User: My target is an SCP2 sterol-binding domain-containing protein from Acidithiobacillus: MERFLSIPWMEAYAAHCSADEALAAALKGFNASIEYGWLDTDYPNVYLTLVNGLPHGVTETLPKKAQLRVHASRETWMRIHQRELSGKKAFLTQQLQFRGSMLTLLKYMDPFNATFRRMGDIPANF

The starting design is a 75-residue minibinder: MSEFVREILPKLKELVREIQENNGSEEANSAVFRYFFEILNLPPEEKEEALEALEELAEDPEHGEILRELIKHVR

Folding the sequences together gives this model.
């Protein structure tokens, strides 16, 4: 069982999401590096690069340009992983902090919400 | 005219314009999310009035793109 948002955890999570054909189709056209991070925990950020919605790398090294950034407290990430809190609701209540294009987030809100729900499919330590 | 239309809609219009022109700040993005949450929690009659006003504003090609996306998520 890997730590939440570690490289091996994120690799398993990204592979899991990309195997869902409907989700992959909904993310077509999305090209960005996403920074996943922590508000109150001393863990490194992890970066997932998507090209046409498909995973093209996971690193802890900052890409030249991380276009989207999502950060939460340890407790918020645990609630999302346990599906006690949806990603969409977490954004709306400011428990997930977002930086990046608002238009991009809104356009892809439904598939992003689905990816957050899928986090609970991959076991994690916090 | 509801309190939402009088008080909040003009503020939302200005924030959306700022975000579309300048990519927005973290503060502006947060404010848009707060208004989005308020719309989702309106009573049905007030929500319908809010949506009609938002749809009218969204016809503006300069300010409408974010509003059109927002409407999709509150209807």
């Amino acid at each position: 069982m890997e730590r939440f948002l570690s490289i091996p955890w994120m690799e398993a999570y990204a592979a899991h999401c990309s195997a869902d054909e409907a989700l992959a189709a909904a993310l077509k056209g999305f090209n960005a590096s996403i920074e996943y991070g922590w508000l109150d925990t001393d863990y490194p950020n992890v970066y997932l690069t998507l090209v046409n919605g498909l995973p093209h790398g996971v690193t802890e090294t900052l890409p030249k340009k991380a276009q989207l950034r999502v950060h939460a407290s340890r407790e918020t990430w645990m609630r999302i992983h346990q599906r006690e809190l949806s990603g969409k609701k977490a954004f709306l209540t400011q428990q997930l902090q977002f930086r990046g294009s608002m238009l991009t987030l809104l356009k892809y809100m439904d598939p992003f919400n689905a990816t957050f729900r899928r986090m609970g499919d991959i076991p994690a330590n916090f | 005219m509801s309190e939402f239309v009088r008080e909040i809609l003009p503020k939302l219009k200005e924030l959306v314009r700022e975000i579309q022109e300048n990519n927005g700040s973290e503060e502006a993005n947060s404010a848009v999310f707060r208004y989005f949450f308020e719309i989702l929690n309106l009573p049905p009659e007030e929500k319908e009035e809010a949506l009609e006003a938002l749809e009218e504003l969204a016809e503006d090609p300069e300010h409408g793109e974010i509003l059109r996306e927002l409407i999709k998520h509150v209807r």

How does it sit?

Reply: All structures and outcomes here are computed, not measured. On the binder's second helix, Phe33 nestles among target Phe91, Leu92, Met102 and Leu105, Phe37 covers target Leu92 and Thr93, and Asn29 meets target Met102. On its fourth helix, Glu65, Ile66 and Glu69 gather around target Leu103, while His73 hydrogen-bonds to target Leu106's backbone.

User: Is the F37Y candidate worse at binding than the starting design?

Reply: No, they are predicted to be comparable. Tyrosine rests on target Leu92 and Thr93 as phenylalanine does, so its hydroxyl seems to add little. The start remains the running best.

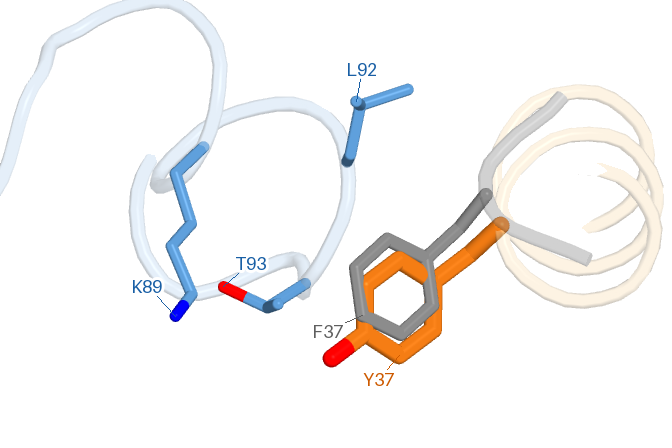
F37Y beside target Leu92 and Thr93, with the old side chain gray, the new one orange and target residues blue. Each close-up shows one of several predicted models, with close polar atoms joined by dashes; only those that persist from model to model count as bonds in the text.

User: Does S25D+S30Q+F33L+F37R leave affinity intact?

Reply: Yes, predicted affinity holds, and the running best stays. Binder Gln30 and Arg37 hydrogen-bond to target Gln94, but the smaller Leu33 gives up target Leu92 and Leu105. Polar gains may offset lost packing.

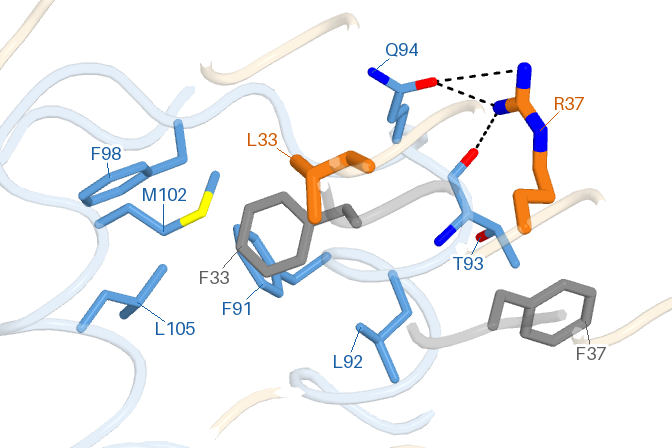
F33L and F37R near target Leu92, Thr93 and Gln94.

User: Is E26L+F33L+L70M+H73Q worth synthesizing for tighter binding?

Reply: No, it is predicted to bind far worse. No reliable pose emerges to explain why. Losing binder His73's hold on target Leu106 and Met109 is one possibility, but the edits cannot be separated.

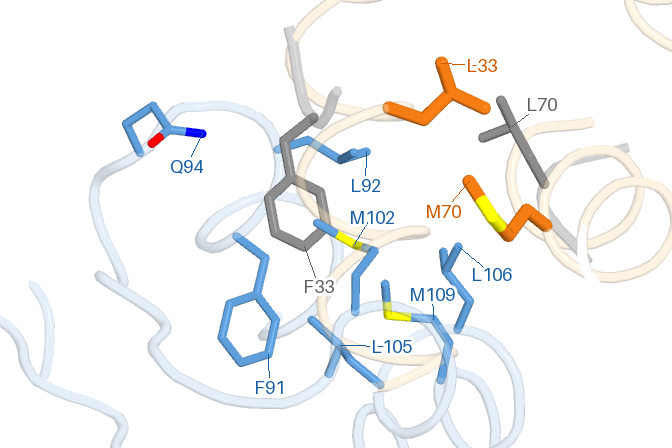
F33L and L70M laid onto the earlier pose, near target Met102 and Leu106.

User: Is F36L a gain, a loss or neutral?

Reply: A large predicted gain, making it the running best. Binder Phe36 has no lasting target contact, whereas Leu36 reaches target Leu92. Binder Leu40 also meets that leucine, Arg34 meets target Gln94, and Gly24 forms a backbone hydrogen bond with target Gly100. The smaller hydrophobic side chain may let the second helix settle more snugly.

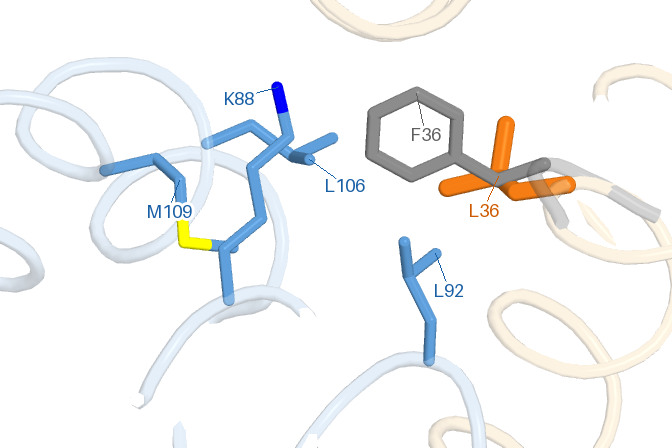
F36L near target Lys88, Leu92, Leu106 and Met109.

User: Is F33I worse than the running best?

Reply: Yes, predicted binding is worse. Isoleucine keeps target Phe91, Leu92 and Met102 but misses Leu105 and Met109, and the backbone bond to target Gly100 disappears. Branching close to the backbone may fit this hydrophobic patch poorly.

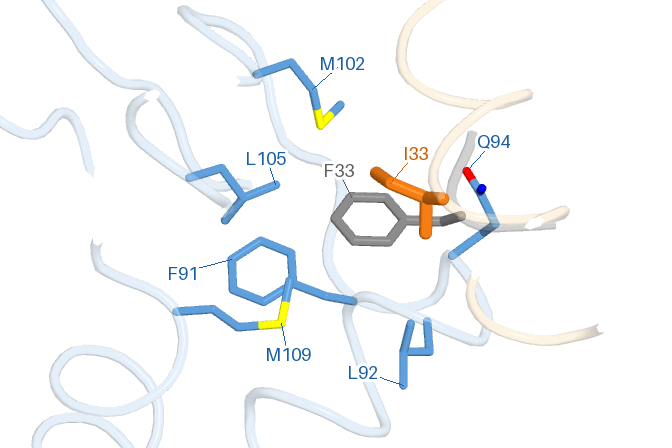
F33I among target Phe91, Met102, Leu105 and Met109.

User: Does E65W preserve affinity?

Reply: No, predicted affinity drops sharply. Binder Glu65 forms a salt bridge with target Lys107, while tryptophan retains only the contact with target Leu103. Hydrogen bonds to the target backbone at Phe98 and Gly100 also vanish. Lost charge, added bulk or both may be responsible.

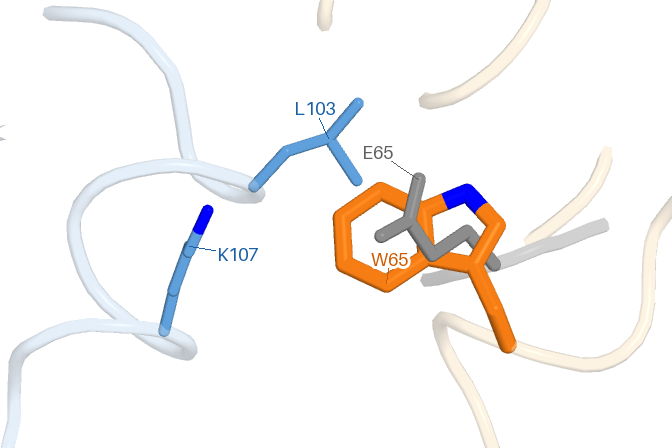
E65W beside target Leu103 and Lys107.

User: Is Q20E+E26D+F33L+F37Y worth making for tighter binding?

Reply: Likely so: predicted binding improves, and all four edits join F36L in the running best. Shortening binder Glu26 to aspartate moves its salt bridge from target Arg69 to Arg99. Binder Leu33 keeps target Leu92, Met102 and Leu105 while releasing Phe91 and Met109. Binder Tyr37 preserves its packing, Glu20 stays off the interface, and His73 gains a hydrogen bond to target Lys88. No single edit can take the credit.

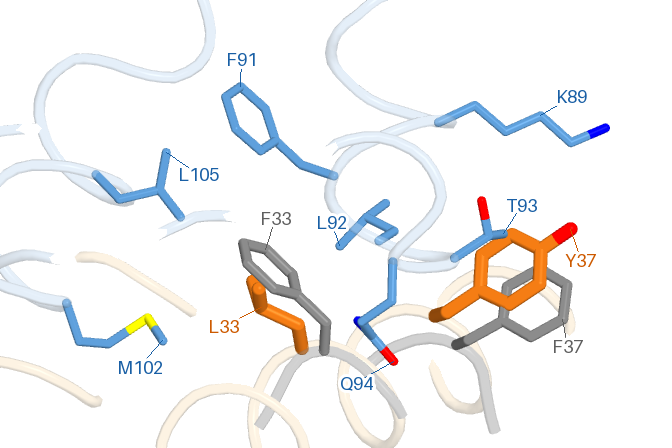
F33L and F37Y near target Leu92, Thr93, Met102 and Leu105.

User: How would you label S30R: gain, loss or neutral?

Reply: Neutral in the prediction, so it is not kept. Arginine lies against target Gln94, which serine only grazes, but binder Leu33 loses target Leu92. The changes may cancel.

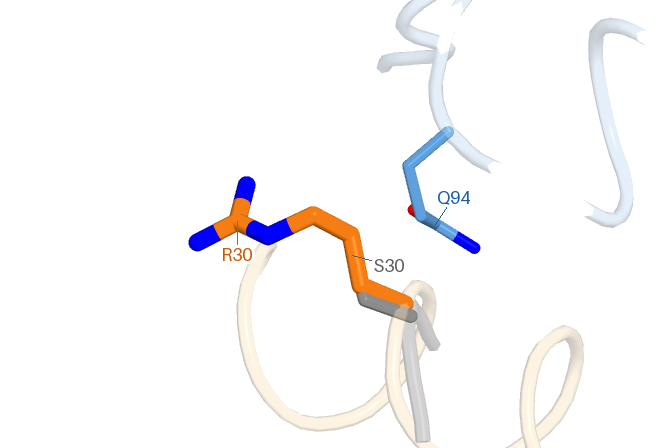
S30R beside target Gln94.

User: Does E21R bind worse than the running best?

Reply: No, computed binding is comparable, and the running best stands. Neither side chain at this first-helix position engages the target, probably explaining why reversing the charge matters little.

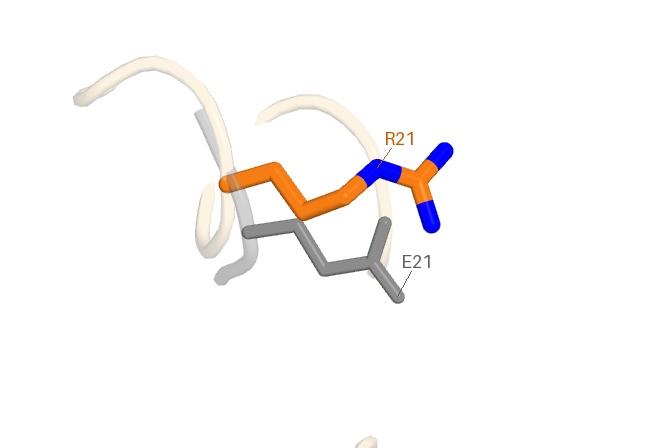
E21R, with no target residue close enough to draw.

User: Does affinity survive D26F+L36H+L40M+E65K?

Reply: No, predicted affinity drops. Binder Phe26 spreads over target Gln97, Phe98 and Arg99 but forfeits the salt bridge. Binder His36 puts a more polar group against target Leu92, and Lys65 nearly leaves target Leu103. Extra packing from binder Met40 on target Lys88 and Leu92 apparently cannot compensate.

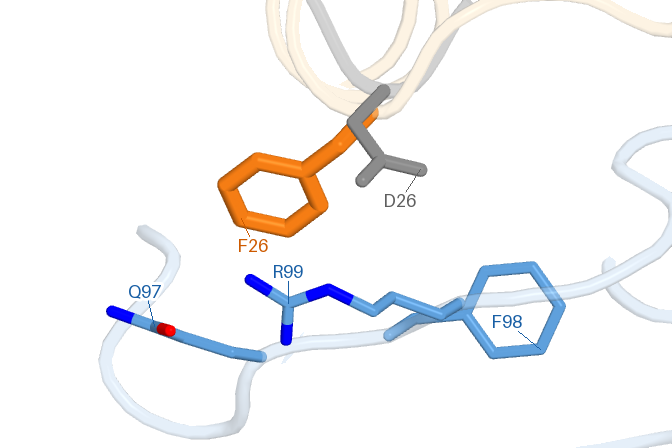
D26F beside target Gln97, Phe98 and Arg99.

User: Would N29M+R34S+E69L+H73L be worth synthesizing?

Reply: No, it is expected to bind far worse. Unlike histidine, binder Leu73 has no side-chain hydrogen bonds to offer target Lys88 or the Leu106 backbone, and binder Leu69 loses target Leu103. The pose shifts, pulling binder Leu33 off its hydrophobic patch. The original polar residues may help align the helices.

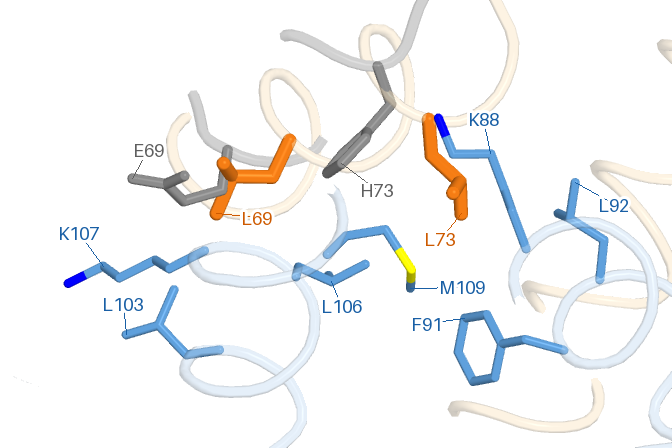
H73L and E69L near target Lys88, Leu103 and Leu106.

User: Gain, loss or neutral for N29W+L33F+L36G+E69Y?

Reply: A large predicted loss. The placement is too uncertain to read new contacts. Glycine removes binder Leu36's side chain from target Leu92 and may weaken the helix, while the added aromatic rings could crowd the interface.

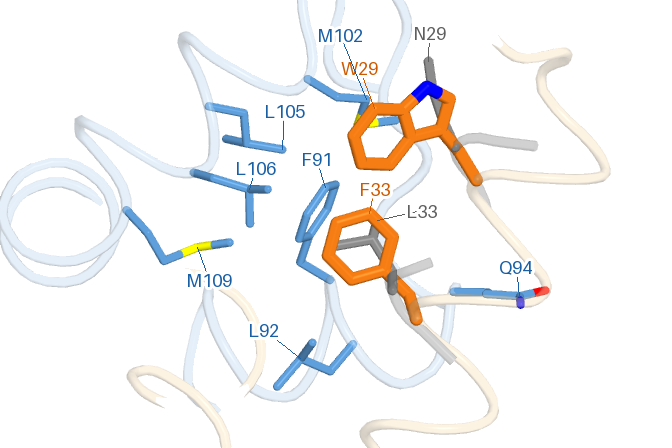
L33F and N29W near target Leu92, Met102 and Leu105.

User: Is D26F+N29Q+L33R+E65V worse than the running best?

Reply: Yes, predicted binding is far worse. Binder Arg33 reaches target Phe91 and Gln94 but abandons Leu92, Met102 and Leu105, a patch that probably disfavors charge. The salt bridge to target Arg99 also goes, so the blame may be shared.

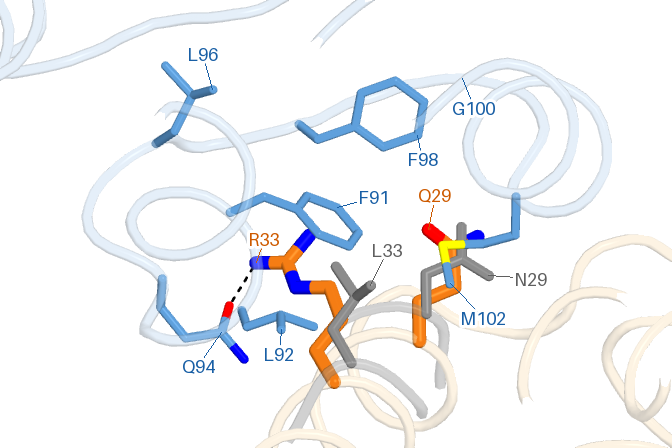
L33R and N29Q near target Phe91, Gln94 and Met102.

User: Does L15A+D26P+Y35Q+D60E leave affinity intact?

Reply: Yes, modelled affinity is intact, though the edits are not carried forward. Binder Pro26 still touches target Arg99 without a salt bridge, and the other edited positions lie off the interface. New contacts from binder Ile19, Val32 and Ile66 to target Met102 may compensate.

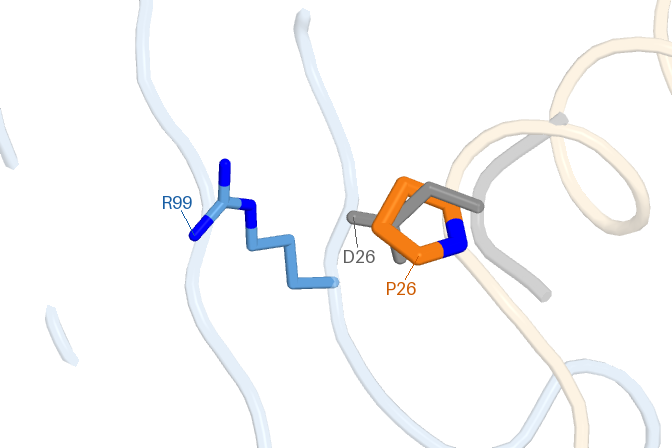
D26P beside target Arg99.

User: For tighter binding, should I make R34K+L36N+E65Q+I66Y?

Reply: No, predicted binding is far weaker. Without a dependable pose, the cause is uncertain. Polar Asn36 on the binder may suit target Leu92 poorly, and tyrosine may not fit where binder Ile66 meets target Leu103.

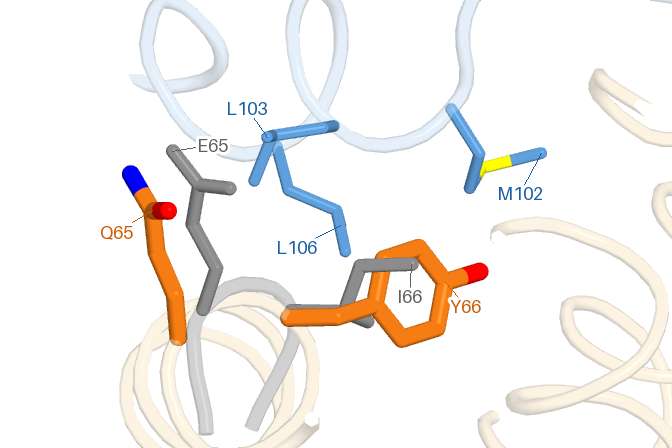
I66Y and E65Q near target Met102, Leu103 and Leu106.

User: Which label fits I19L+L33N+R34D+L70G: gain, loss or neutral?

Reply: Loss, and by prediction a large one. The binder shifts, its Leu36 leaves target Leu92, and its Asn33 keeps only target Met102. A polar residue on the hydrophobic patch and a glycine in the fourth helix could both contribute.

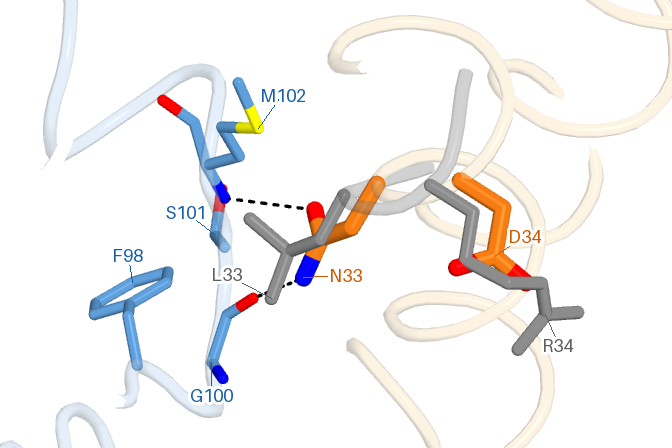
L33N and R34D near target Phe98 and Met102, with the old binder laid onto the new pose.

User: Which design is best overall?

Reply: The one carrying Q20E+E26D+F33L+F36L+F37Y, predicted to bind far better than the start, with a confidently modelled interface: MSEFVREILPKLKELVREIEENNGSDEANSAVLRYLYEILNLPPEEKEEALEALEELAEDPEHGEILRELIKHVR

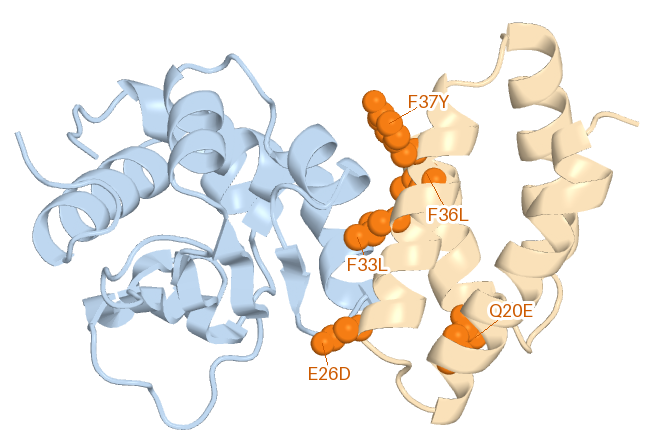
The final complex, target pale blue and binder pale orange, with side chains that differ from the start as orange spheres.

User: What does this target want from a binder?

Reply: The predictions favor a hydrophobic center with polar edges. Binder Leu36, against target Leu92, is the only improvement traced to a single edit. Binder position 33 suits leucine or phenylalanine reaching target Met102 and Leu105, while position 37 takes phenylalanine or tyrosine over target Leu92 and Thr93.

Around that center, the favored design sets binder Asn29 against target Met102 and pairs Asp26 with target Arg99, though that salt bridge appears dispensable. It keeps binder Glu65, Ile66 and Glu69 around target Leu103, with His73 hydrogen-bonding to target Lys88 and the Leu106 backbone.

The predictions argue against isoleucine at binder position 33 and tryptophan at 65. More tentatively, since those edits come in groups, they disfavor polar residues at 33 or 36, glycine within the contacting helices, and replacing binder His73.